# Designing a minibinder against an EthD family reductase

The target is an EthD family reductase from a Dehalococcoidia bacterium, or possibly one domain of it. The binder is a 91-residue miniprotein.

Target sequence: MLTDMKCLFVVMMDIDEDKEADFNRVYDEEHIPILLQVPGVIDAARFKTSTEGAPKYVAIYEVENADVPESDAFREASDIGEWAPKIRPFTKNRSRIIYERI

Starting binder: QVLILVRKKGESKPPIVDPVNTKKPPYKFISQNRYYKVEGVFKKEGDKYKLNLKVYDKKTGKESEKDFELDAKKEESTVDLGDYTVIVKKR

Here is the predicted structure of the unmutated complex.
């Protein structure tokens, strides 16, 4: 429930057009599922936009607190699978922002 | 690196994804998300992978277990474990 969320980790990025299919596949089949297994990661969803001037893709993670995205477990999980060697080098305009509930 | 994915058939809930060490036999793992818990034992013997998986559904309390013998030369193998699809792939 939105009203129960304490902390969000928001990751935005673009991807080269010729890598977009692999980007979506690896993100959805490997990257997000692996990250959901990290202690303190509660839920996740991805969205895209057609708005000009913004990165096309966003991944939103519900996390227990602001320390979770910075944990060793989160960083190690983010390197598992094809994401690190095959996808990450082709990502652009990346931002990673932690938001806490007021 | 070899990944083992366990996905419940007919559902959109996140699968369990486990990286396994092909050089350290036997490799044992426990992984979970909010929906499932998976316990596994993985071993590479020559051109074969031997894999035992237990899958626990946190909503229903049902547990399923199966042994698999898979061709280690394949880039990807897909097998059934009751209500789950198991995919073993090289990454």
């Amino acid at each position: 429930m939105l009203t129960d969320m304490k902390c969000l980790f928001v990751v935005m990025m673009d991807i080269d057009e010729d890598k977009e299919a692999d980007f979506n596949r690896v993100y959805d089949e490997e990257h997000i599922p692996i990250l959901l297994q990290v202690p303190g990661v509660i839920d996740a969803a991805r969205f895209k936009t057609s708005t000009e001037g913004a990165p096309k893709y966003v991944a939103i993670y519900e996390v227990e607190n602001a320390d979770v995205p910075e944990s060793d477990a989160f960083r190690e999980a983010s390197d598992i699978g094809e994401w690190a060697p095959k996808i990450r080098p082709f990502t652009k305009n990346r931002s990673r922002i932690i938001y806490e509930r007021i | 690196q070899v990944l083992i994915l366990v996905r419940k058939k007919g559902e959109s809930k996140p699968p369990i994804v486990d990286p396994v060490n092909t050089k350290k036999p036997p490799y044992k793992f426990i992984s979970q998300n909010r929906y499932y818990k998976v316990e596994g034992v993985f071993k590479k013997e020559g051109d074969k992978y031997k894999l035992n998986l237990k899958v626990y559904d946190k909503k229903t309390g049902k547990e399923s277990e199966k042994d698999f013998e898979l061709d280690a030369k394949k880039e990807e193998s897909t097998v059934d474990l009751g209500d789950y699809t198991v995919i073993v792939k090289k990454r």

The site centers on a helical stretch of the target, where acidic E29 and E30 adjoin nonpolar P33, I34 and L36 and polar Q37. Strand residues I42 and D43 and the loop from I80 to E82 complete it. The starting binder lays residues 14 to 19 across this surface and forms salt bridges from its R34 to target D43 and its K89 to target E30.

All structures and outcomes here are a model's predictions, not laboratory results. Each trial makes substitutions in the working design, the best binder so far, and is judged against it.

## Trial 1

From what the model says, combining I16->T, V17->A and N33->R likely diminishes binding greatly. In the binder's second strand, I16 packs against target Q37, while V17 rests on target I34 and makes a backbone hydrogen bond to Q37. Binder loop residue N33 only grazes the target. The variant has no reliable placement. Lost nonpolar surface is a plausible cause, although the arginine may also matter. The starting binder remains the working design.

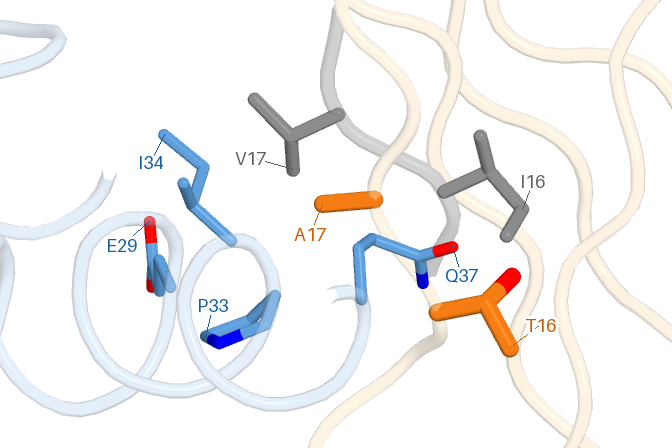
V17->A and I16->T beside target E29, P33, I34 and Q37, with old side chains gray, new ones orange and target residues blue. Each close-up shows one of several predicted models, with close polar atoms joined by dashes; a bond that most other predictions lack is treated as absent in the text.

## Trial 2

Q1->E, L3->M and N33->D bring a probable large impairment on this target. In the binder's first strand, Q1 brushes target G81 and L3 packs against target E30. The model cannot settle on a position for the variant. Added negative charge near an acidic site could be responsible, as could the more flexible methionine. None of the three is kept.

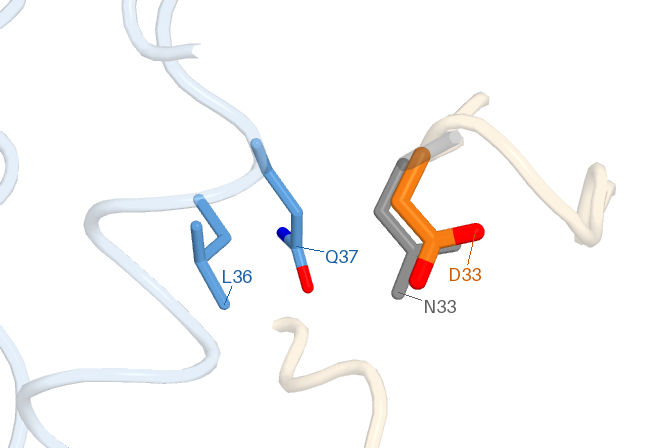
N33->D near target L36 and Q37, with the variant laid onto the earlier pose.

## Trial 3

In the prediction, V17->S with R34->M appears to compromise binding severely. Serine puts a small polar group where valine meets target I34, and methionine cannot reproduce the binder loop's salt bridge to target D43. Either loss might explain why no dependable complex emerges. The working design is unchanged.

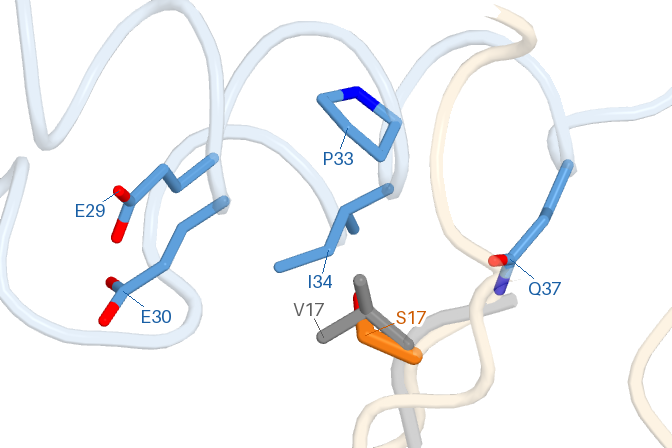
V17->S overlaid on the earlier pose, with target E29, E30, P33, I34 and Q37.

## Trial 4

According to the model, L5->I with K23->E likely enhances binding. Binder L5, in the first strand, skims target E29, whereas I5 makes no lasting contact. Loop position 23 makes none before or after. Isoleucine's branched side chain generally suits strands, but the contacts do not explain the gain or assign it to either substitution. Both enter the working design.

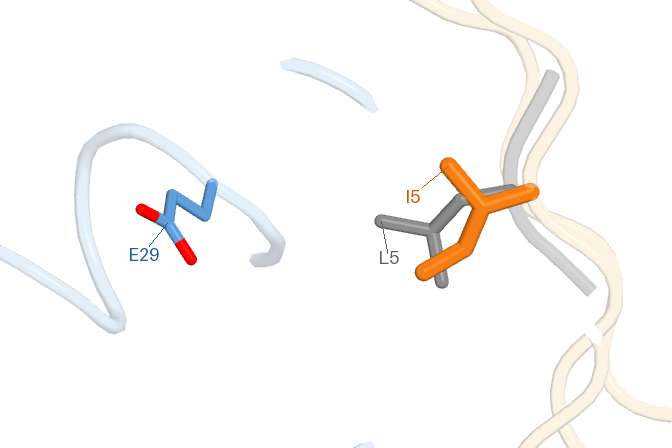
L5->I near target E29.

## Trial 5

P19->Y yields a probable improvement in modelled binding. Proline, in the binder's second strand, packs only against target I80. Tyrosine reaches target E30, I34, I80 and G81 and hydrogen bonds to E30. Its ring supplies a broad packing surface and its hydroxyl suits a carboxylate, which plausibly accounts for the gain.

The binder also shifts. Its V17 gains packing against target E30 and P33, and its R34 against target I42, while its K89 gives up the salt bridge to target E30. Y19 is carried forward.

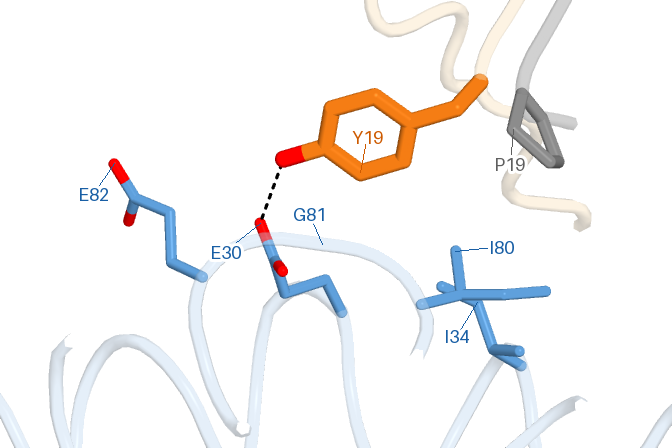
P19->Y among target E30, I34, I80, G81 and E82.

## Trial 6

N33->I appears to compromise predicted binding heavily. Binder N33 now packs against target L36, so a nonpolar replacement might seem suitable, yet the variant finds no credible pose. Asparagine adopts loop conformations that isoleucine tolerates poorly, and the loop's shape may matter more here than hydrophobicity. N33 stays.

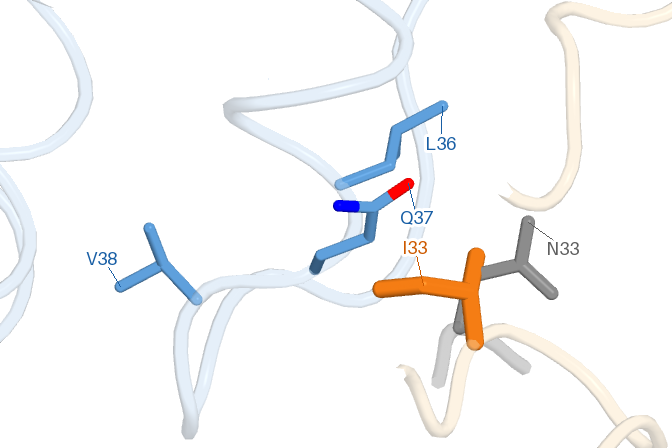
N33->I superposed on the earlier pose, near target L36, Q37 and V38.

## Trial 7

By the model's account, V17->R with R34->Q likely weakens binding greatly. The binder adopts a different pose, in which R17 makes a backbone hydrogen bond to target R94, while Q34 pairs backbones with target R96 and packs against I98. These contacts replace those of the compact valine on the helix and the salt bridge to target D43, and apparently compensate poorly. Both substitutions are discarded.

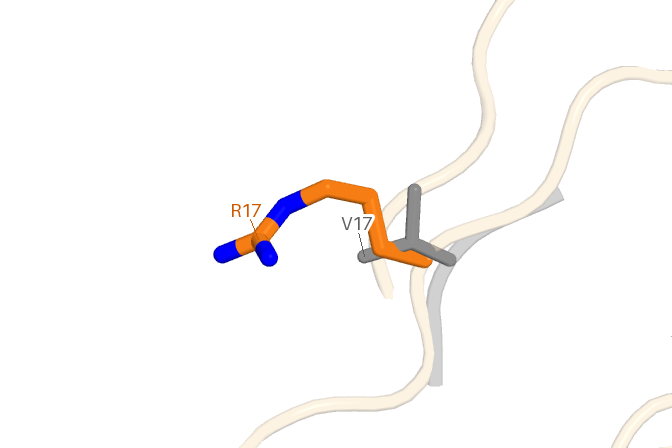
V17->R with the old binder laid onto the new pose and no target residue close enough to draw.

## Trial 8

For I16->L with R34->I, the forecast is a probable large impairment. Leucine changes the shape of the side chain resting on target Q37. Isoleucine at 34 might pack against target I42 but offers no charge for D43. No convincing complex results, and the two effects cannot be separated. The working design stands.

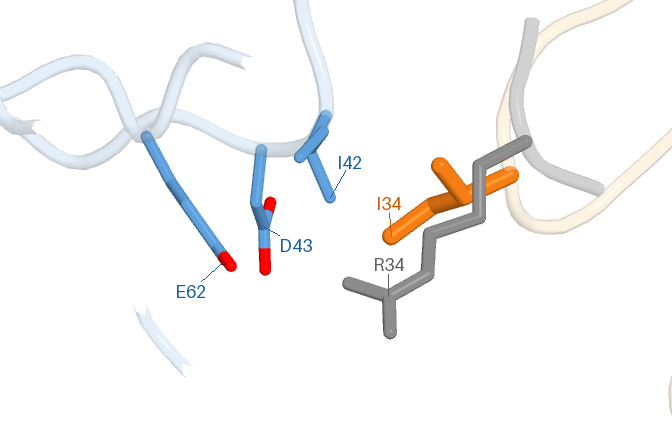
R34->I near target I42, D43 and E62.

## Trial 9

As computed, V17->A, Y19->F and R34->K together appear to compromise binding severely. Binder A17 retains packing only against target P33. F19, lacking the hydroxyl, loses the hydrogen bond to target E30 and packs only against I80. K34 keeps the salt bridge to target D43 but loses I42, and binder I16 parts from target Q37.

New contacts form, including a salt bridge from binder R7 to target E29, but seem unable to offset the thinner central packing. The variant is set aside.

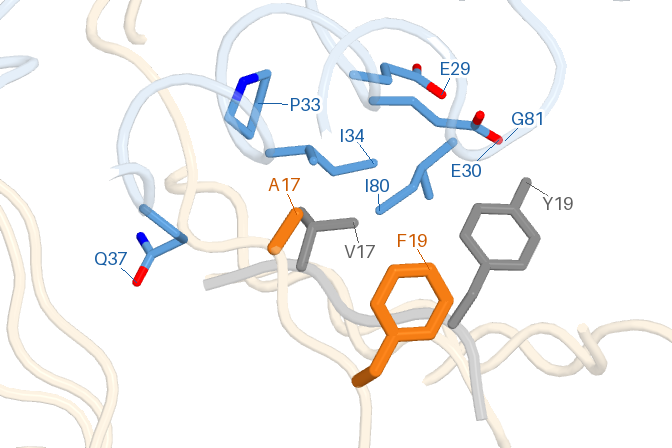
V17->A and Y19->F with target E29, E30, P33, I34, Q37, I80 and G81.

## Trial 10

The model indicates that Q32->H likely diminishes binding. Both side chains, in the binder's third strand, make only glancing contact with target L36 and Q37. The losses lie elsewhere: binder V17 leaves target E30, binder R34 leaves target I42, and binder K89 loses the salt bridge it now makes with target E29. Histidine may subtly alter how the binder sits. Q32 is retained.

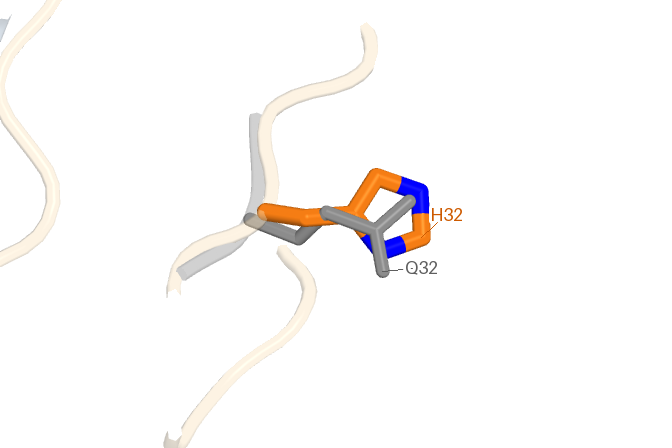
Q32->H, with no target residue near enough to be shown.

## Trial 11

The combination of L3->V, N33->Q and K89->W brings a probable large impairment in the prediction. Valine shortens a binder side chain at the fringe of target E30, glutamine lengthens the one against target L36, and tryptophan removes the eighth strand's charge partner for target E29. Any of these could underlie the lack of a reliable pose. None is adopted.

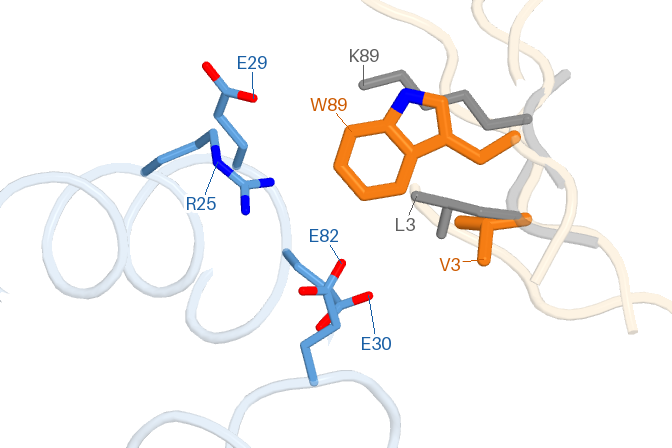
K89->W and L3->V with target R25, E29, E30 and E82.

## Trial 12

In the model, S31->N appears to compromise binding. Serine in the binder's third strand hardly reaches target Q37, whereas asparagine packs against it. Meanwhile binder V17 loses its packing against target E30, suggesting that extra bulk at the edge disturbs the center. The working design keeps S31.

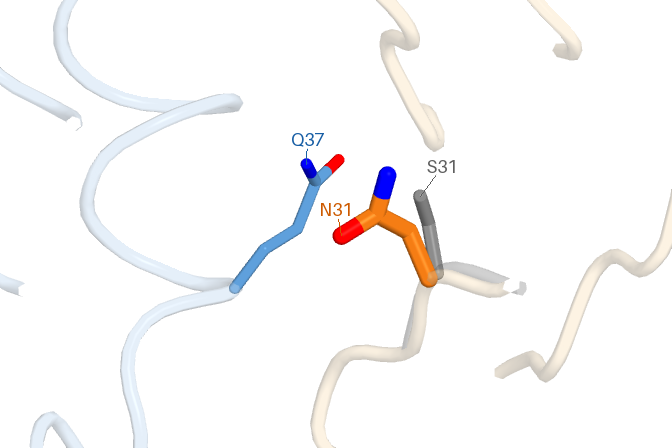
S31->N beside target Q37.

## Trial 13

From what the model says, Q32->N likely diminishes binding greatly. The amide is preserved on a shorter side chain, yet the binder can no longer be placed with confidence. Glutamine's faint contact with target L36 and Q37 does not explain this. Since histidine also fares worse, glutamine may support the local structure of the strand. It is kept.

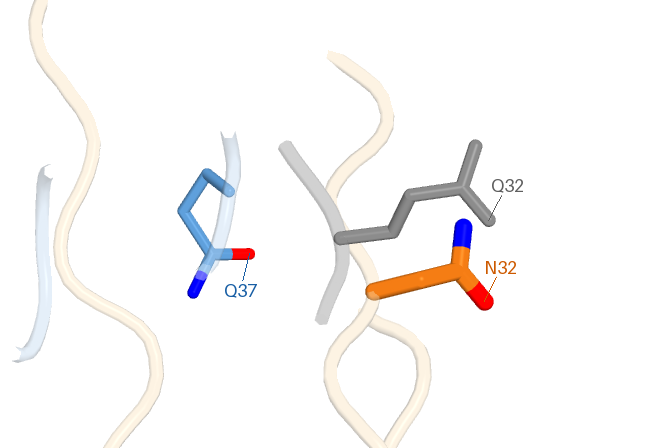
Q32->N near target Q37.

## Trial 14

S12->D, N21->D and P25->E give a probable improvement in computed binding. All three lie in binder loops and make no persistent contact with the target before or after. They add negative charge despite the acidic site, so simple charge attraction is an unlikely reason, and the contacts offer no other. All three join the working design.

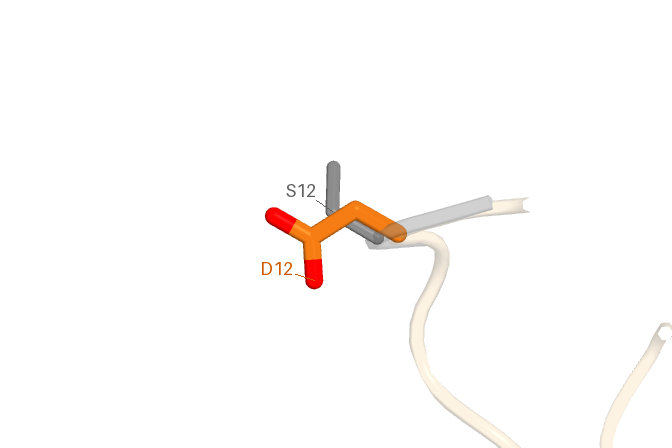
S12->D, with no target residue within drawing distance.

## Trial 15

I5->A appears to compromise predicted binding severely. Binder I5 now lightly touches target E29, and the alanine variant has no dependable pose. Because both leucine and isoleucine permit a complex, a sizable nonpolar side chain may be needed to support the binder's own sheet. I5 remains.

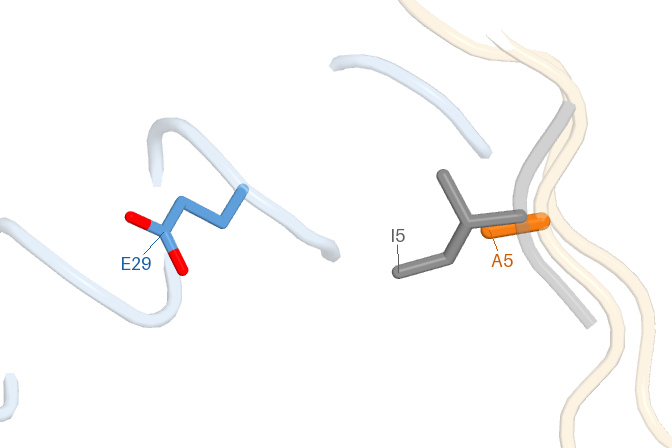
I5->A near target E29.

## Trial 16

According to the model, L3->Q likely diminishes binding greatly. Binder L3 now only skirts target E30, so direct contact hardly explains the loss of a credible pose. Variants carrying methionine or valine here also fare badly, though with other substitutions, so leucine's particular shape may matter to the first strand. L3 is retained.

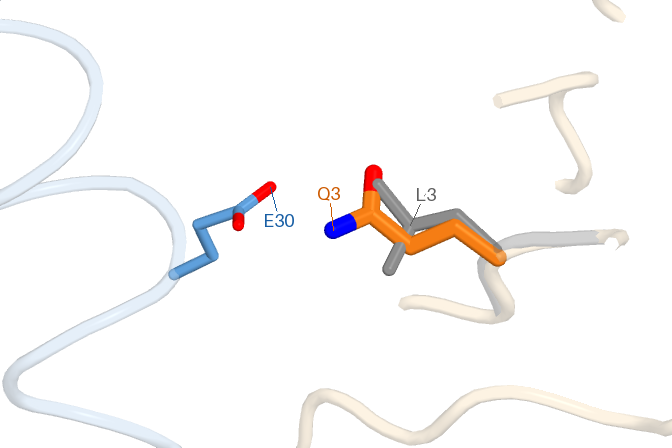
L3->Q near target E30, with the variant placed on the earlier pose.

## The resulting design

The best design comes from trial 14 and carries L5->I, S12->D, P19->Y, N21->D, K23->E and P25->E. It is predicted to bind far better than the starting binder, with a confidently modelled interface.

Final binder: QVLIIVRKKGEDKPPIVDYVDTEKEPYKFISQNRYYKVEGVFKKEGDKYKLNLKVYDKKTGKESEKDFELDAKKEESTVDLGDYTVIVKKR

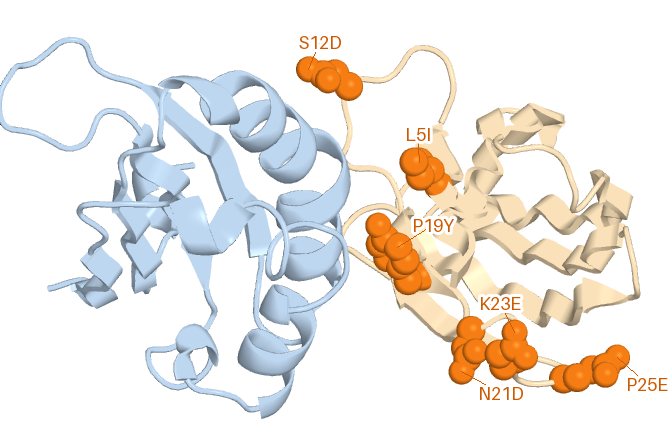
The final complex, with the target pale blue, the binder pale orange and side chains that differ from the start as orange spheres.

## What this target wants from a binder

The predictions favor a largely nonpolar binder segment laid along the target helix. Binder P14, P15 and I16 cover target L36, P33 and Q37, respectively. Compact V17 packs against target E30, P33 and I34 and hydrogen bonds through its backbone to Q37. Position 19 favors tyrosine, which spans target I34 and the I80 loop while hydrogen bonding to E30. It is the only gain traced to a single substitution.

At the margins, the favored design pairs positive side chains with target acids: binder R34 with D43, also packing against I42, and binder K89 with E29. Replacements at 16, 17, 34 and 89 all fare poorly, but only in combinations, so their individual importance is inferred. Binder R91 remains near the like charge of target R25, an untested liability.

The predictions also favor keeping binder L3, a large nonpolar residue at 5, small S31, Q32 and N33, despite their modest contacts. Acidic residues are accommodated in the loops at 12, 21, 23 and 25, away from direct contact. The changes to avoid, on this computed evidence, are those that thin the central packing, remove the salt bridges, or treat a lightly touching residue as free to vary.